# Designing a minibinder against an Acidobacteriota recombinase domain-containing protein

The target is a recombinase domain-containing protein from an Acidobacteriota bacterium.

Target sequence: MAKIERIRETVEGLPDSPYLSKMAEAGWKLVAIEWQRAIESQVPPAGKLVEEVPFGLRVSEDCFHLEENPAELRVLTLMMEEIIRDRPLSEVAAALNEAGFRTRHGEPWGPIQVFNMLPRLIEVGPRIFSTADWEARRSQIYRAV

Starting binder sequence: SILMELERKVRRFIRRFGNSPIGIFLLIFFKKFVRFIRDNGDDEEFDDDHFDRVVEKWERAIDRLERYDEARERERRRRRRRR

Computed backbone of the complex, before any changes:
């Protein structure tokens, strides 16, 4: 497998075009931009930045890459289990709330939030459930179809 | 009509994968998606831009699921040949 080298730089202002061109000529690819701003609100709007990271992933402690977020993977797993059991999305949301899970914004889950997560569940499903897991759940899958 | 186009993409995917676990998985989740839209489509939270973004996410997710299945199938063939 090819190794990826990454650098993170602290800037005092916006980088100019000659700097960006120099990095590209050296073979670097721009893969992320991090913005920050000062706010005085007692509730920071961190959810906007968190929503850009796919649900189930988080920025690593060393800030160099994305890694799996175990707490969010448990949310995705519970959603998937309830949907396979042919639960309405409102009941899926209720199950998440009963288990103590909250959205990234700290709010209770609702059916719309689960609905919005459906394509993400398709993306991560194979990582959460192996082929053997699918076979073990065959009867539940049949009833849901 | 956007939903109908996504439904056609899902049907093409299902024809390729048949009754495989991945095909059945996609069908279950798509049925939940369509049912929710049908039951809640008049909700003010569903503007056209929001719906288009969700459909785009579905299209990307289907493409990734197909690539995952192809990689899994190649790995299975390699293991059987080594035996």
């Amino acid at each position: 497998m090819a190794k990826i080298e990454r650098i993170r730089e602290t800037v005092e202002g916006l980088p100019d075009s000659p700097y960006l061109s120099k990095m590209a000529e050296a073979g670097w690819k721009l893969v992320a931009i991090e913005w920050q701003r000062a706010i005085e609100s007692q509730v920071p709007p961190a959810g906007k930045l968190v929503e850009e990271v796919p649900f189930g992933l988080r920025v690593s402690e060393d800030c160099f890459h994305l890694e799996e977020n175990p707490a969010e993977l448990r949310v995705l797993t519970l959603m998937m289990e309830e949907i396979i059991r042919d639960r309405p999305l409102s009941e899926v949301a209720a199950a998440l709330n009963e288990a103590g899970f909250r959205t990234r914004h700290g709010e209770p889950w609702g059916p719309i939030q689960v609905f919005n997560m459906l394509p993400r569940l398709i993306e991560v499903g194979p990582r959460i459930f192996s082929t053997a897991d699918w076979e073990a759940r065959r009867s539940q899958i049949y009833r849901a179809v | 009509s956007i939903l109908m186009e996504l439904e056609r993409k899902v049907r093409r995917f299902i024809r390729r994968f048949g009754n495989s676990p991945i095909g059945i998985f996609l069908l279950i989740f798509f049925k939940k998606f369509v049912r929710f839209i049908r039951d809640n489509g008049d909700d003010e939270e569903f503007d056209d831009d929001h719906f288009d973004r969700v459909v785009e996410k579905w299209e990307r997710a289907i493409d990734r699921l197909e690539r995952y299945d192809e990689a899994r199938e190649r790995e299975r063939r390699r293991r059987r040949r080594r035996r």

All structures and mutation effects described here come from computation, not from experiment.

## The hydrophobic center and its neighbors

What happens when the starting binder takes two mutations, phenylalanine 29 to tyrosine and histidine 50 to arginine?

The modelled interface deteriorates sharply, so the starting binder remains the working design. In binder helix 2, Phe29 lies against the target's Met80, Ile83, Leu118, Leu121 and Ile122. Tyrosine loses Met80 and Leu118, and its hydroxyl probably suits this oily patch poorly. In helix 3, Arg50 gives up the histidine's hydrogen bond to target Asn116 and only grazes Ile112. Either mutation could be responsible.

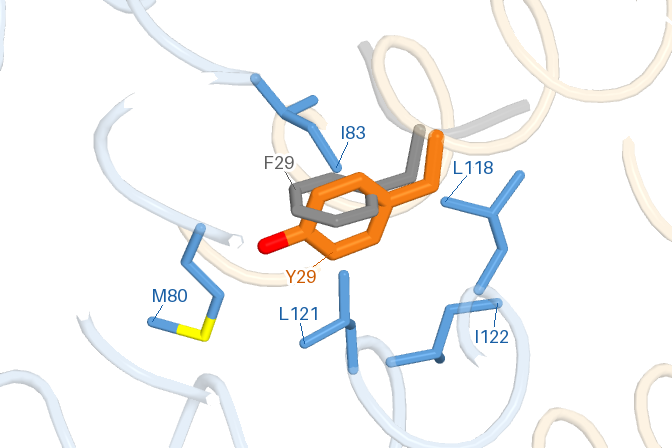
Phenylalanine 29 (old side chain, gray) to tyrosine (new, orange), with target Met80, Ile83, Leu118, Leu121 and Ile122 in blue. Here and below, any dashes link polar atoms that lie close in one sampled model; the discussion ignores those that don't recur across predictions.

How does the binder respond to isoleucine 24 to leucine together with phenylalanine 29 to leucine?

The pair is computed to be favorable, and this mutant becomes the working design. Leu24, in helix 2, keeps target Ile141 and adds Tyr142 and Val145. Leu29 touches the same target residues as tyrosine, but without a polar group. The binder's Asn19 backbone also gains a hydrogen bond to target Arg138. Broader coverage may explain the gain, though neither mutation is tested alone.

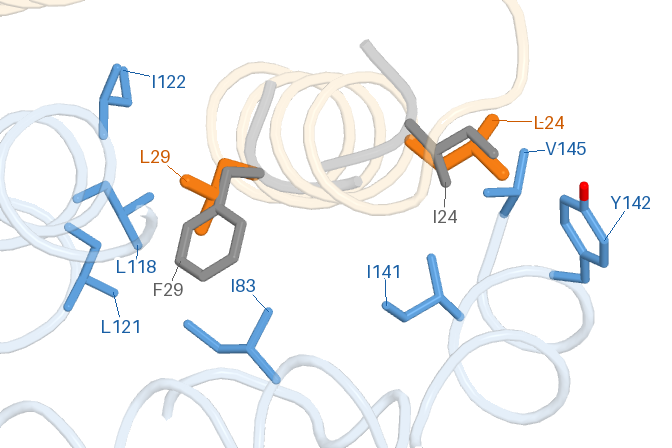
Phenylalanine 29 to leucine and isoleucine 24 to leucine, with target Ile83, Leu121, Ile122, Ile141, Tyr142 and Val145.

What follows from phenylalanine 25 to methionine and isoleucine 28 to leucine, both in helix 2?

The modelled interface improves, and both mutations are carried forward. Met25 keeps target Met80 and Trp134 but releases Ile84. Leu28 picks up target Ile83 and Ile84, retains Ile141 and Ala144, and leaves Val145. Leucine branches farther from the backbone than isoleucine, which may help it span these two hydrophobic stretches.

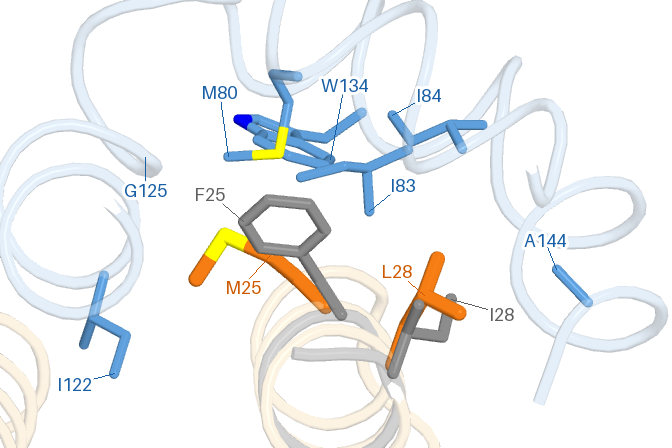
Phenylalanine 25 to methionine and isoleucine 28 to leucine, with target Met80, Ile83, Ile84, Trp134 and Ala144.

## The surface around target Phe115

What is the effect of serine 20 to tyrosine with phenylalanine 36 to tyrosine?

The prediction hardly moves, and the working design stays. Binder loop position 20 only brushes target Arg138 with either side chain. Tyr36, in helix 2, covers target Leu89, Pro111, Ile112 and Phe115 just as phenylalanine does, so the shared ring seems to do the work.

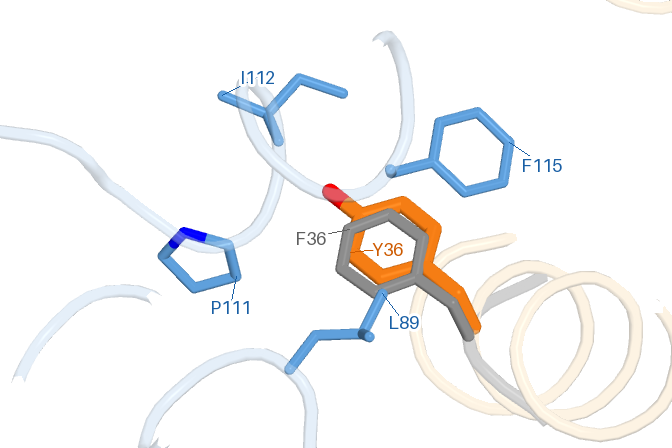
Phenylalanine 36 to tyrosine, with target Leu89, Pro111, Ile112 and Phe115.

How does a mutant with phenylalanine 46 to leucine and lysine 57 to glutamate fare?

It is predicted to be tolerated, without benefit, and is not kept. Loop residue Leu46 holds target Phe115 and adds Ile112. Position 57, in helix 3, rests on target Pro119 with either charge, suggesting that this contact uses the side chain's carbon stem.

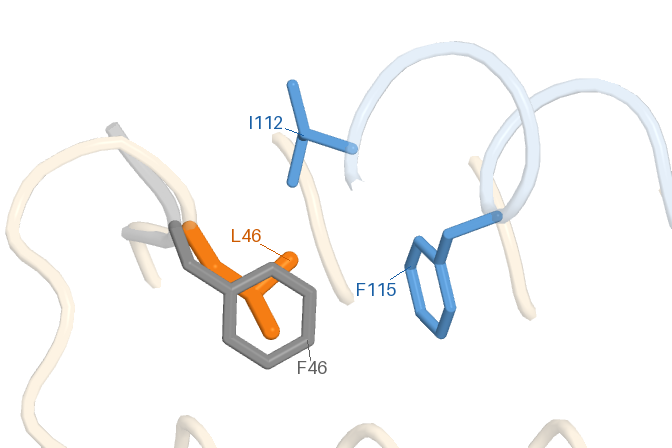
Phenylalanine 46 to leucine beside target Ile112 and Phe115, with the old binder overlaid on the new pose.

What about glutamate 45 to leucine with histidine 50 to phenylalanine?

The computed effect is about neutral, and neither is adopted. Loop position 45 loses its faint contact with target Ile112. Phe50 trades the hydrogen bond to target Asn116 for contact with Phe115, while binder Phe46 leaves that ring and binder Phe33 leaves target Leu118. Gains and losses may cancel.

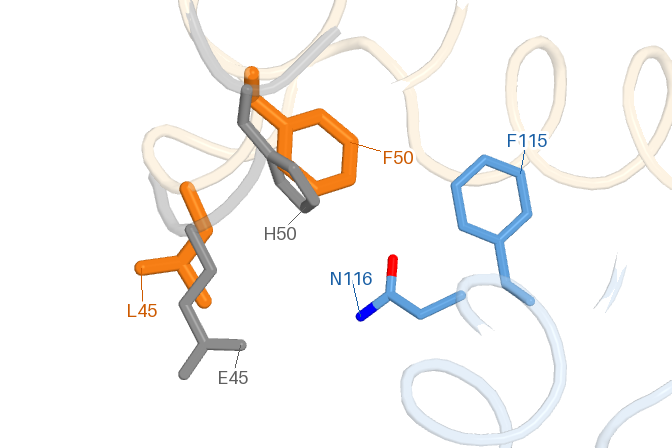
Histidine 50 to phenylalanine and glutamate 45 to leucine, with target Phe115 and Asn116 and the old binder overlaid on the new pose.

## The patch around target Ile83

What do leucine 29 to tryptophan and valine 54 to methionine do?

By the model, this mutant is less likely to bind, and it is set aside. Trp29 adds target Met80 and Ile84, but binder Met25 and Leu28 respectively lose those same partners, so the bulky ring may crowd its neighbors. Met54, in helix 3, extends from target Phe115 to Asn116 and Pro119. A side chain that touches more does not necessarily make a better interface.

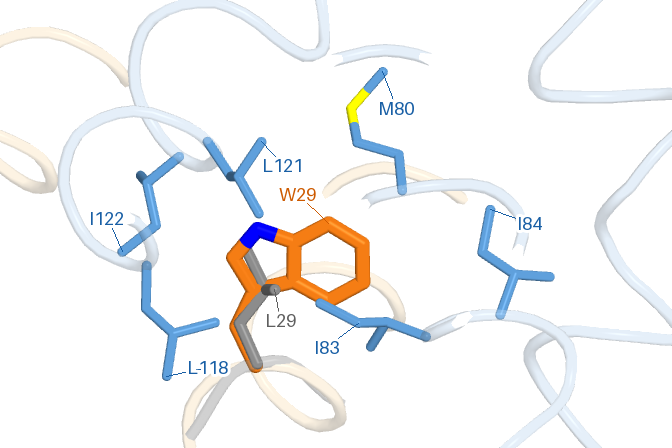
Leucine 29 to tryptophan, with target Met80, Ile83, Ile84, Leu121 and Ile122.

Does it matter if the binder takes serine 20 to lysine and methionine 25 to phenylalanine?

The modelled interface is about as good as before, so the working design stands. Lys20, like serine, only skims target Arg138. Phe25 adds target Leu121 and takes Ile84 from binder Leu28. Either hydrophobic side chain appears to serve at position 25.

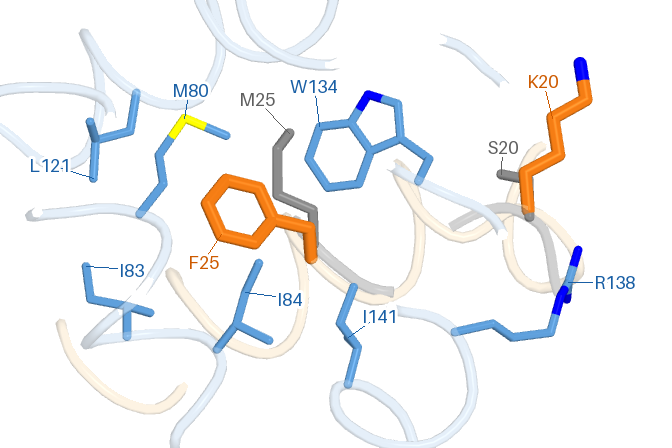
Methionine 25 to phenylalanine and serine 20 to lysine, with target Met80, Ile84, Leu121, Trp134 and Arg138.

What results from leucine 29 to glutamate with phenylalanine 46 to isoleucine?

The pair is predicted to be severely damaging and is dropped. The model cannot place this mutant reliably, so its contacts are unknown. Leu29 sits among target Ile83, Leu121 and Ile122, where burying a carboxylate would probably be costly, though the loop mutation beside target Phe115 may contribute.

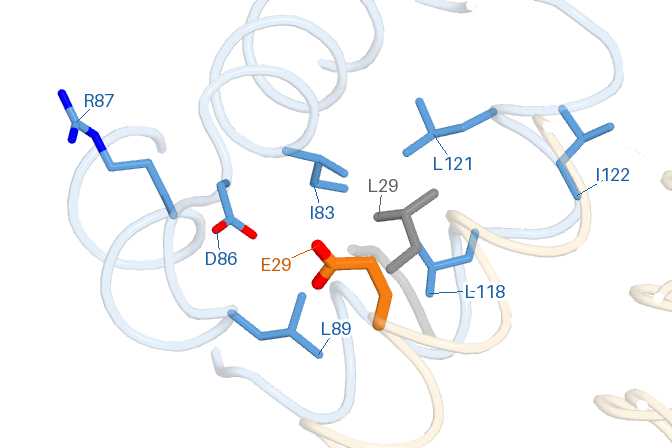
Leucine 29 to glutamate, with target Ile83, Leu118, Leu121 and Ile122.

How do leucine 28 to phenylalanine and leucine 65 to arginine affect the interface?

They are computed to be unfavorable, and both leucines stay. Phe28 loses target Ala144, and binder Lys32 loses its hydrogen bond to the backbone of target Asp86. In helix 3, Leu65 lies against target Ile122 and Pro126, which arginine scarcely meets. Extra bulk at 28, charge at 65, or both may be at fault.

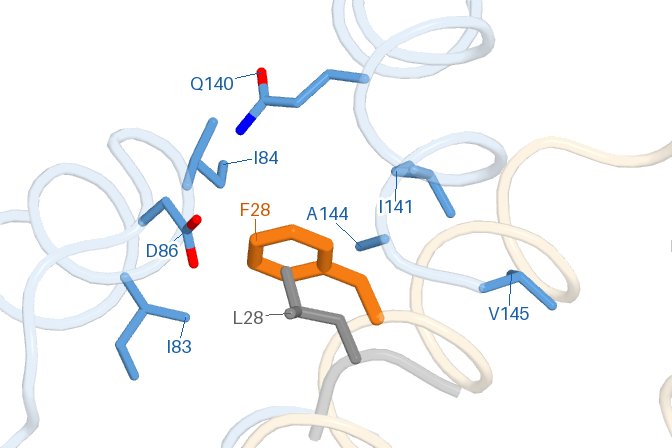
Leucine 28 to phenylalanine, with target Ile83, Ile84, Asp86, Ile141 and Ala144.

## Either side of the center along helix 2

What comes of phenylalanine 36 to histidine with isoleucine 37 to valine?

The mutations are predicted to be tolerated but bring no gain, and are not retained. His36 loses target Pro111 but keeps Leu89, Ile112 and Phe115, and binder Val37 still reaches target Phe115. Smaller side chains seem adequate here, even though binder Lys32 loses a hydrogen bond and Phe33 slips off target Leu118.

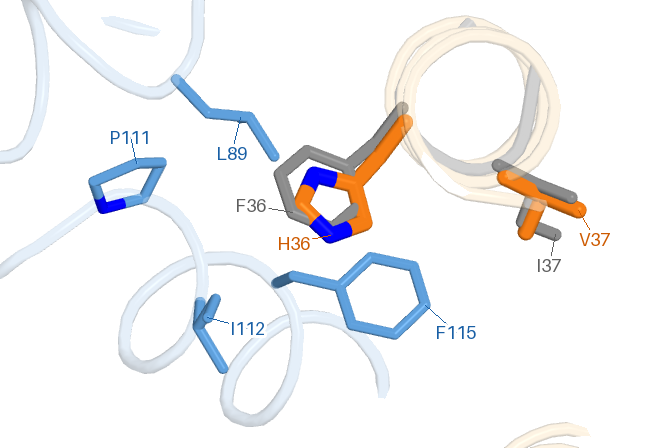
Phenylalanine 36 to histidine and isoleucine 37 to valine, with target Leu89, Pro111, Ile112 and Phe115.

How does proline 21 to isoleucine fare alongside phenylalanine 46 to leucine?

The model finds binding about equally likely, leaving the working design unchanged. Ile21, at the start of helix 2, keeps target Trp134 and Arg138 and swaps Glu135 for Ile141. Binder Leu24 loses Ile141, so that contact merely changes hands. Leu46 still meets target Phe115.

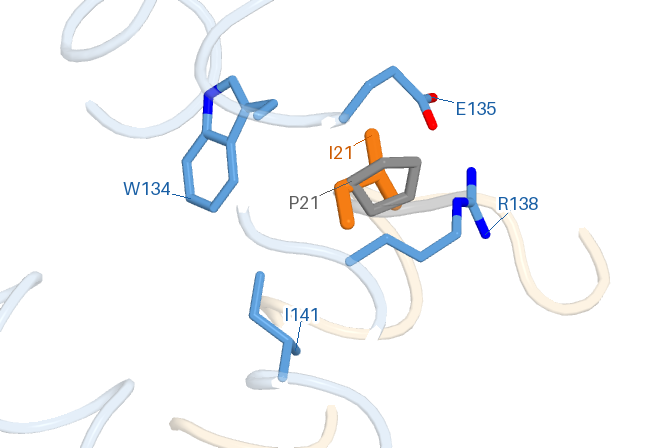
Proline 21 to isoleucine, with target Trp134, Glu135, Arg138 and Ile141.

What happens with phenylalanine 36 to aspartate and leucine 65 to threonine?

This mutant is computed to be strongly unfavorable and is discarded. No dependable arrangement of the complex emerges, so only the old contacts offer clues. Aspartate replaces a ring with a short, charged group facing target Leu89, Pro111, Ile112 and Phe115, while threonine offers less nonpolar surface to Ile122 and Pro126. Both plausibly cost hydrophobic packing.

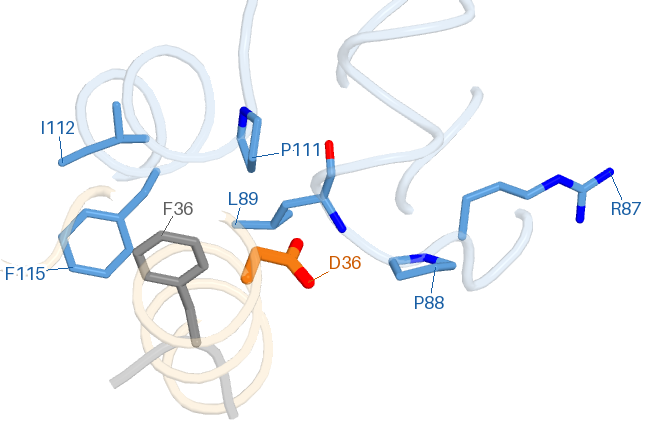
Phenylalanine 36 to aspartate, overlaid on the earlier design's pose, with target Leu89, Pro111, Ile112 and Phe115.

What is the result of lysine 32 to aspartate with leucine 65 to tyrosine?

The modelled interface deteriorates, and neither mutation is kept. Lys32 forms a salt bridge with target Asp86 and hydrogen bonds to the backbones of Asp86 and Arg87. Aspartate loses these and puts like charges close together, which probably causes repulsion. Tyr65 also loses target Ile122 and hardly reaches Pro126, so the blame may be shared.

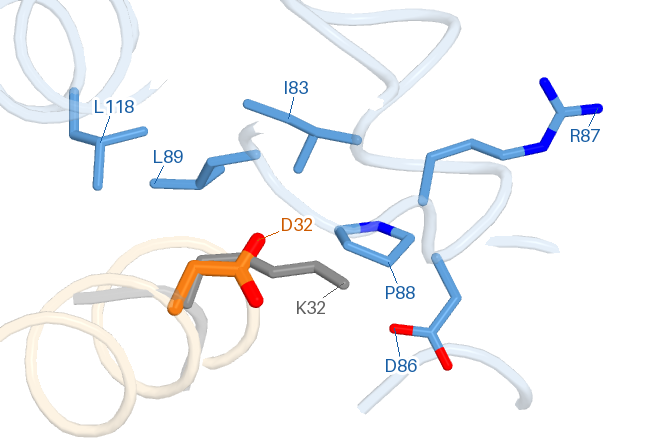
Lysine 32 to aspartate, with target Asp86, Arg87 and Leu89.

How does proline 21 to isoleucine fare alongside isoleucine 22 to phenylalanine?

The combination is predicted to be advantageous and becomes the working design. Ile21 again takes over target Ile141 from binder Leu24, and binder Met25 gains target Ile122. Phe22 touches target Pro126 and Trp134, as isoleucine does, so the contacts alone explain little. Since the earlier Ile21 mutant is neutral, a better fit of the aromatic ring against these cyclic side chains is plausible, but Phe22 is not tested alone.

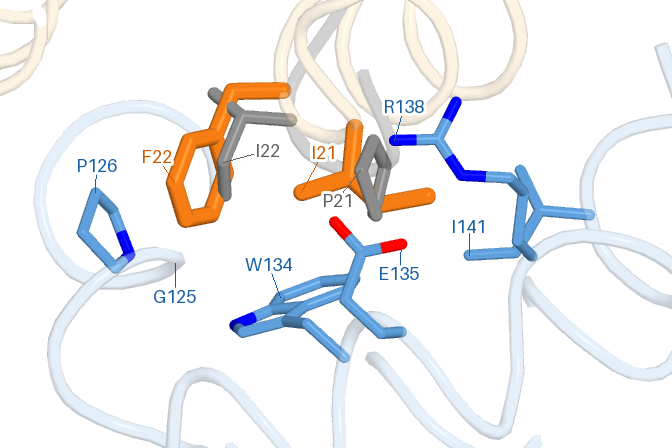
Proline 21 to isoleucine and isoleucine 22 to phenylalanine, with target Pro126, Trp134, Arg138 and Ile141.

What do phenylalanine 33 to arginine and arginine 53 to lysine bring?

Binding becomes less likely, by the model, and the working design is retained. Arg33 keeps target Phe115 but loses Leu118, and brings charge to a nonpolar surface. Position 53, in helix 3, has no lasting contact with the target in either form, making position 33 the likelier cause.

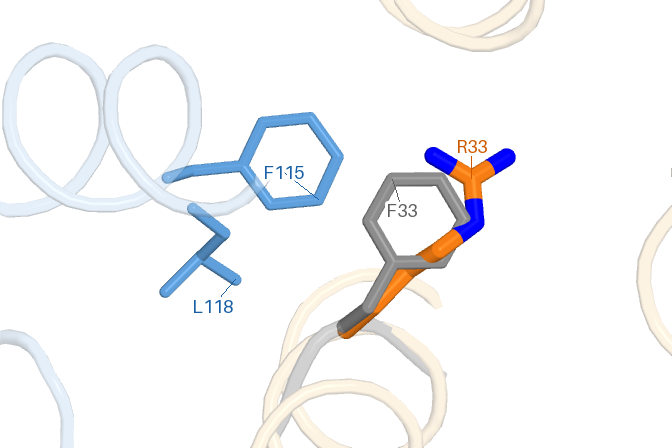
Phenylalanine 33 to arginine, with target Phe115 and Leu118.

## The interface as a whole

The best design carries proline 21 to isoleucine, isoleucine 22 to phenylalanine, isoleucine 24 to leucine, phenylalanine 25 to methionine, isoleucine 28 to leucine and phenylalanine 29 to leucine. Its interface is modelled with confidence and is computed to be far more favorable than the starting one.

Final binder sequence: SILMELERKVRRFIRRFGNSIFGLMLLLLFKKFVRFIRDNGDDEEFDDDHFDRVVEKWERAIDRLERYDEARERERRRRRRRR

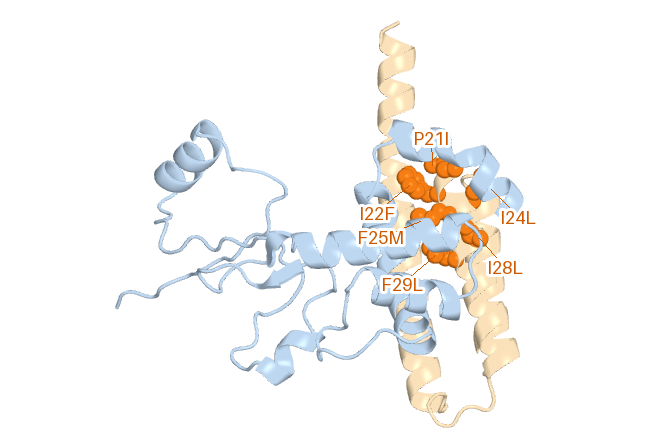
The final complex, with the target in pale blue, the binder in pale orange and the mutated side chains as orange spheres.

The predictions favor a continuous hydrophobic face on binder helix 2. At its center, Leu28 and Leu29 cover target Ile83, Ile84, Leu121 and Ile122, with methionine or phenylalanine at 25 alongside. Toward the helix's start, binder Ile21, Phe22 and Leu24 cover the target's Pro126, Trp134, Ile141 and Tyr142. Farther along, the model favors Phe33 and a ring at 36 against target Phe115, and the positive Lys32 opposite target Asp86. Helix 3 adds Trp58 and Leu65 against target Ile122, and a salt bridge from Arg64 to target Glu123.

Binder positions 20, 45, 46 and 57 appear more forgiving. Although every mutation is tested in a pair, the predictions argue against polar or oversized side chains at 29, extra bulk at 28, negative charge at 32 or 36, arginine at 33, and more polar replacements for Leu65.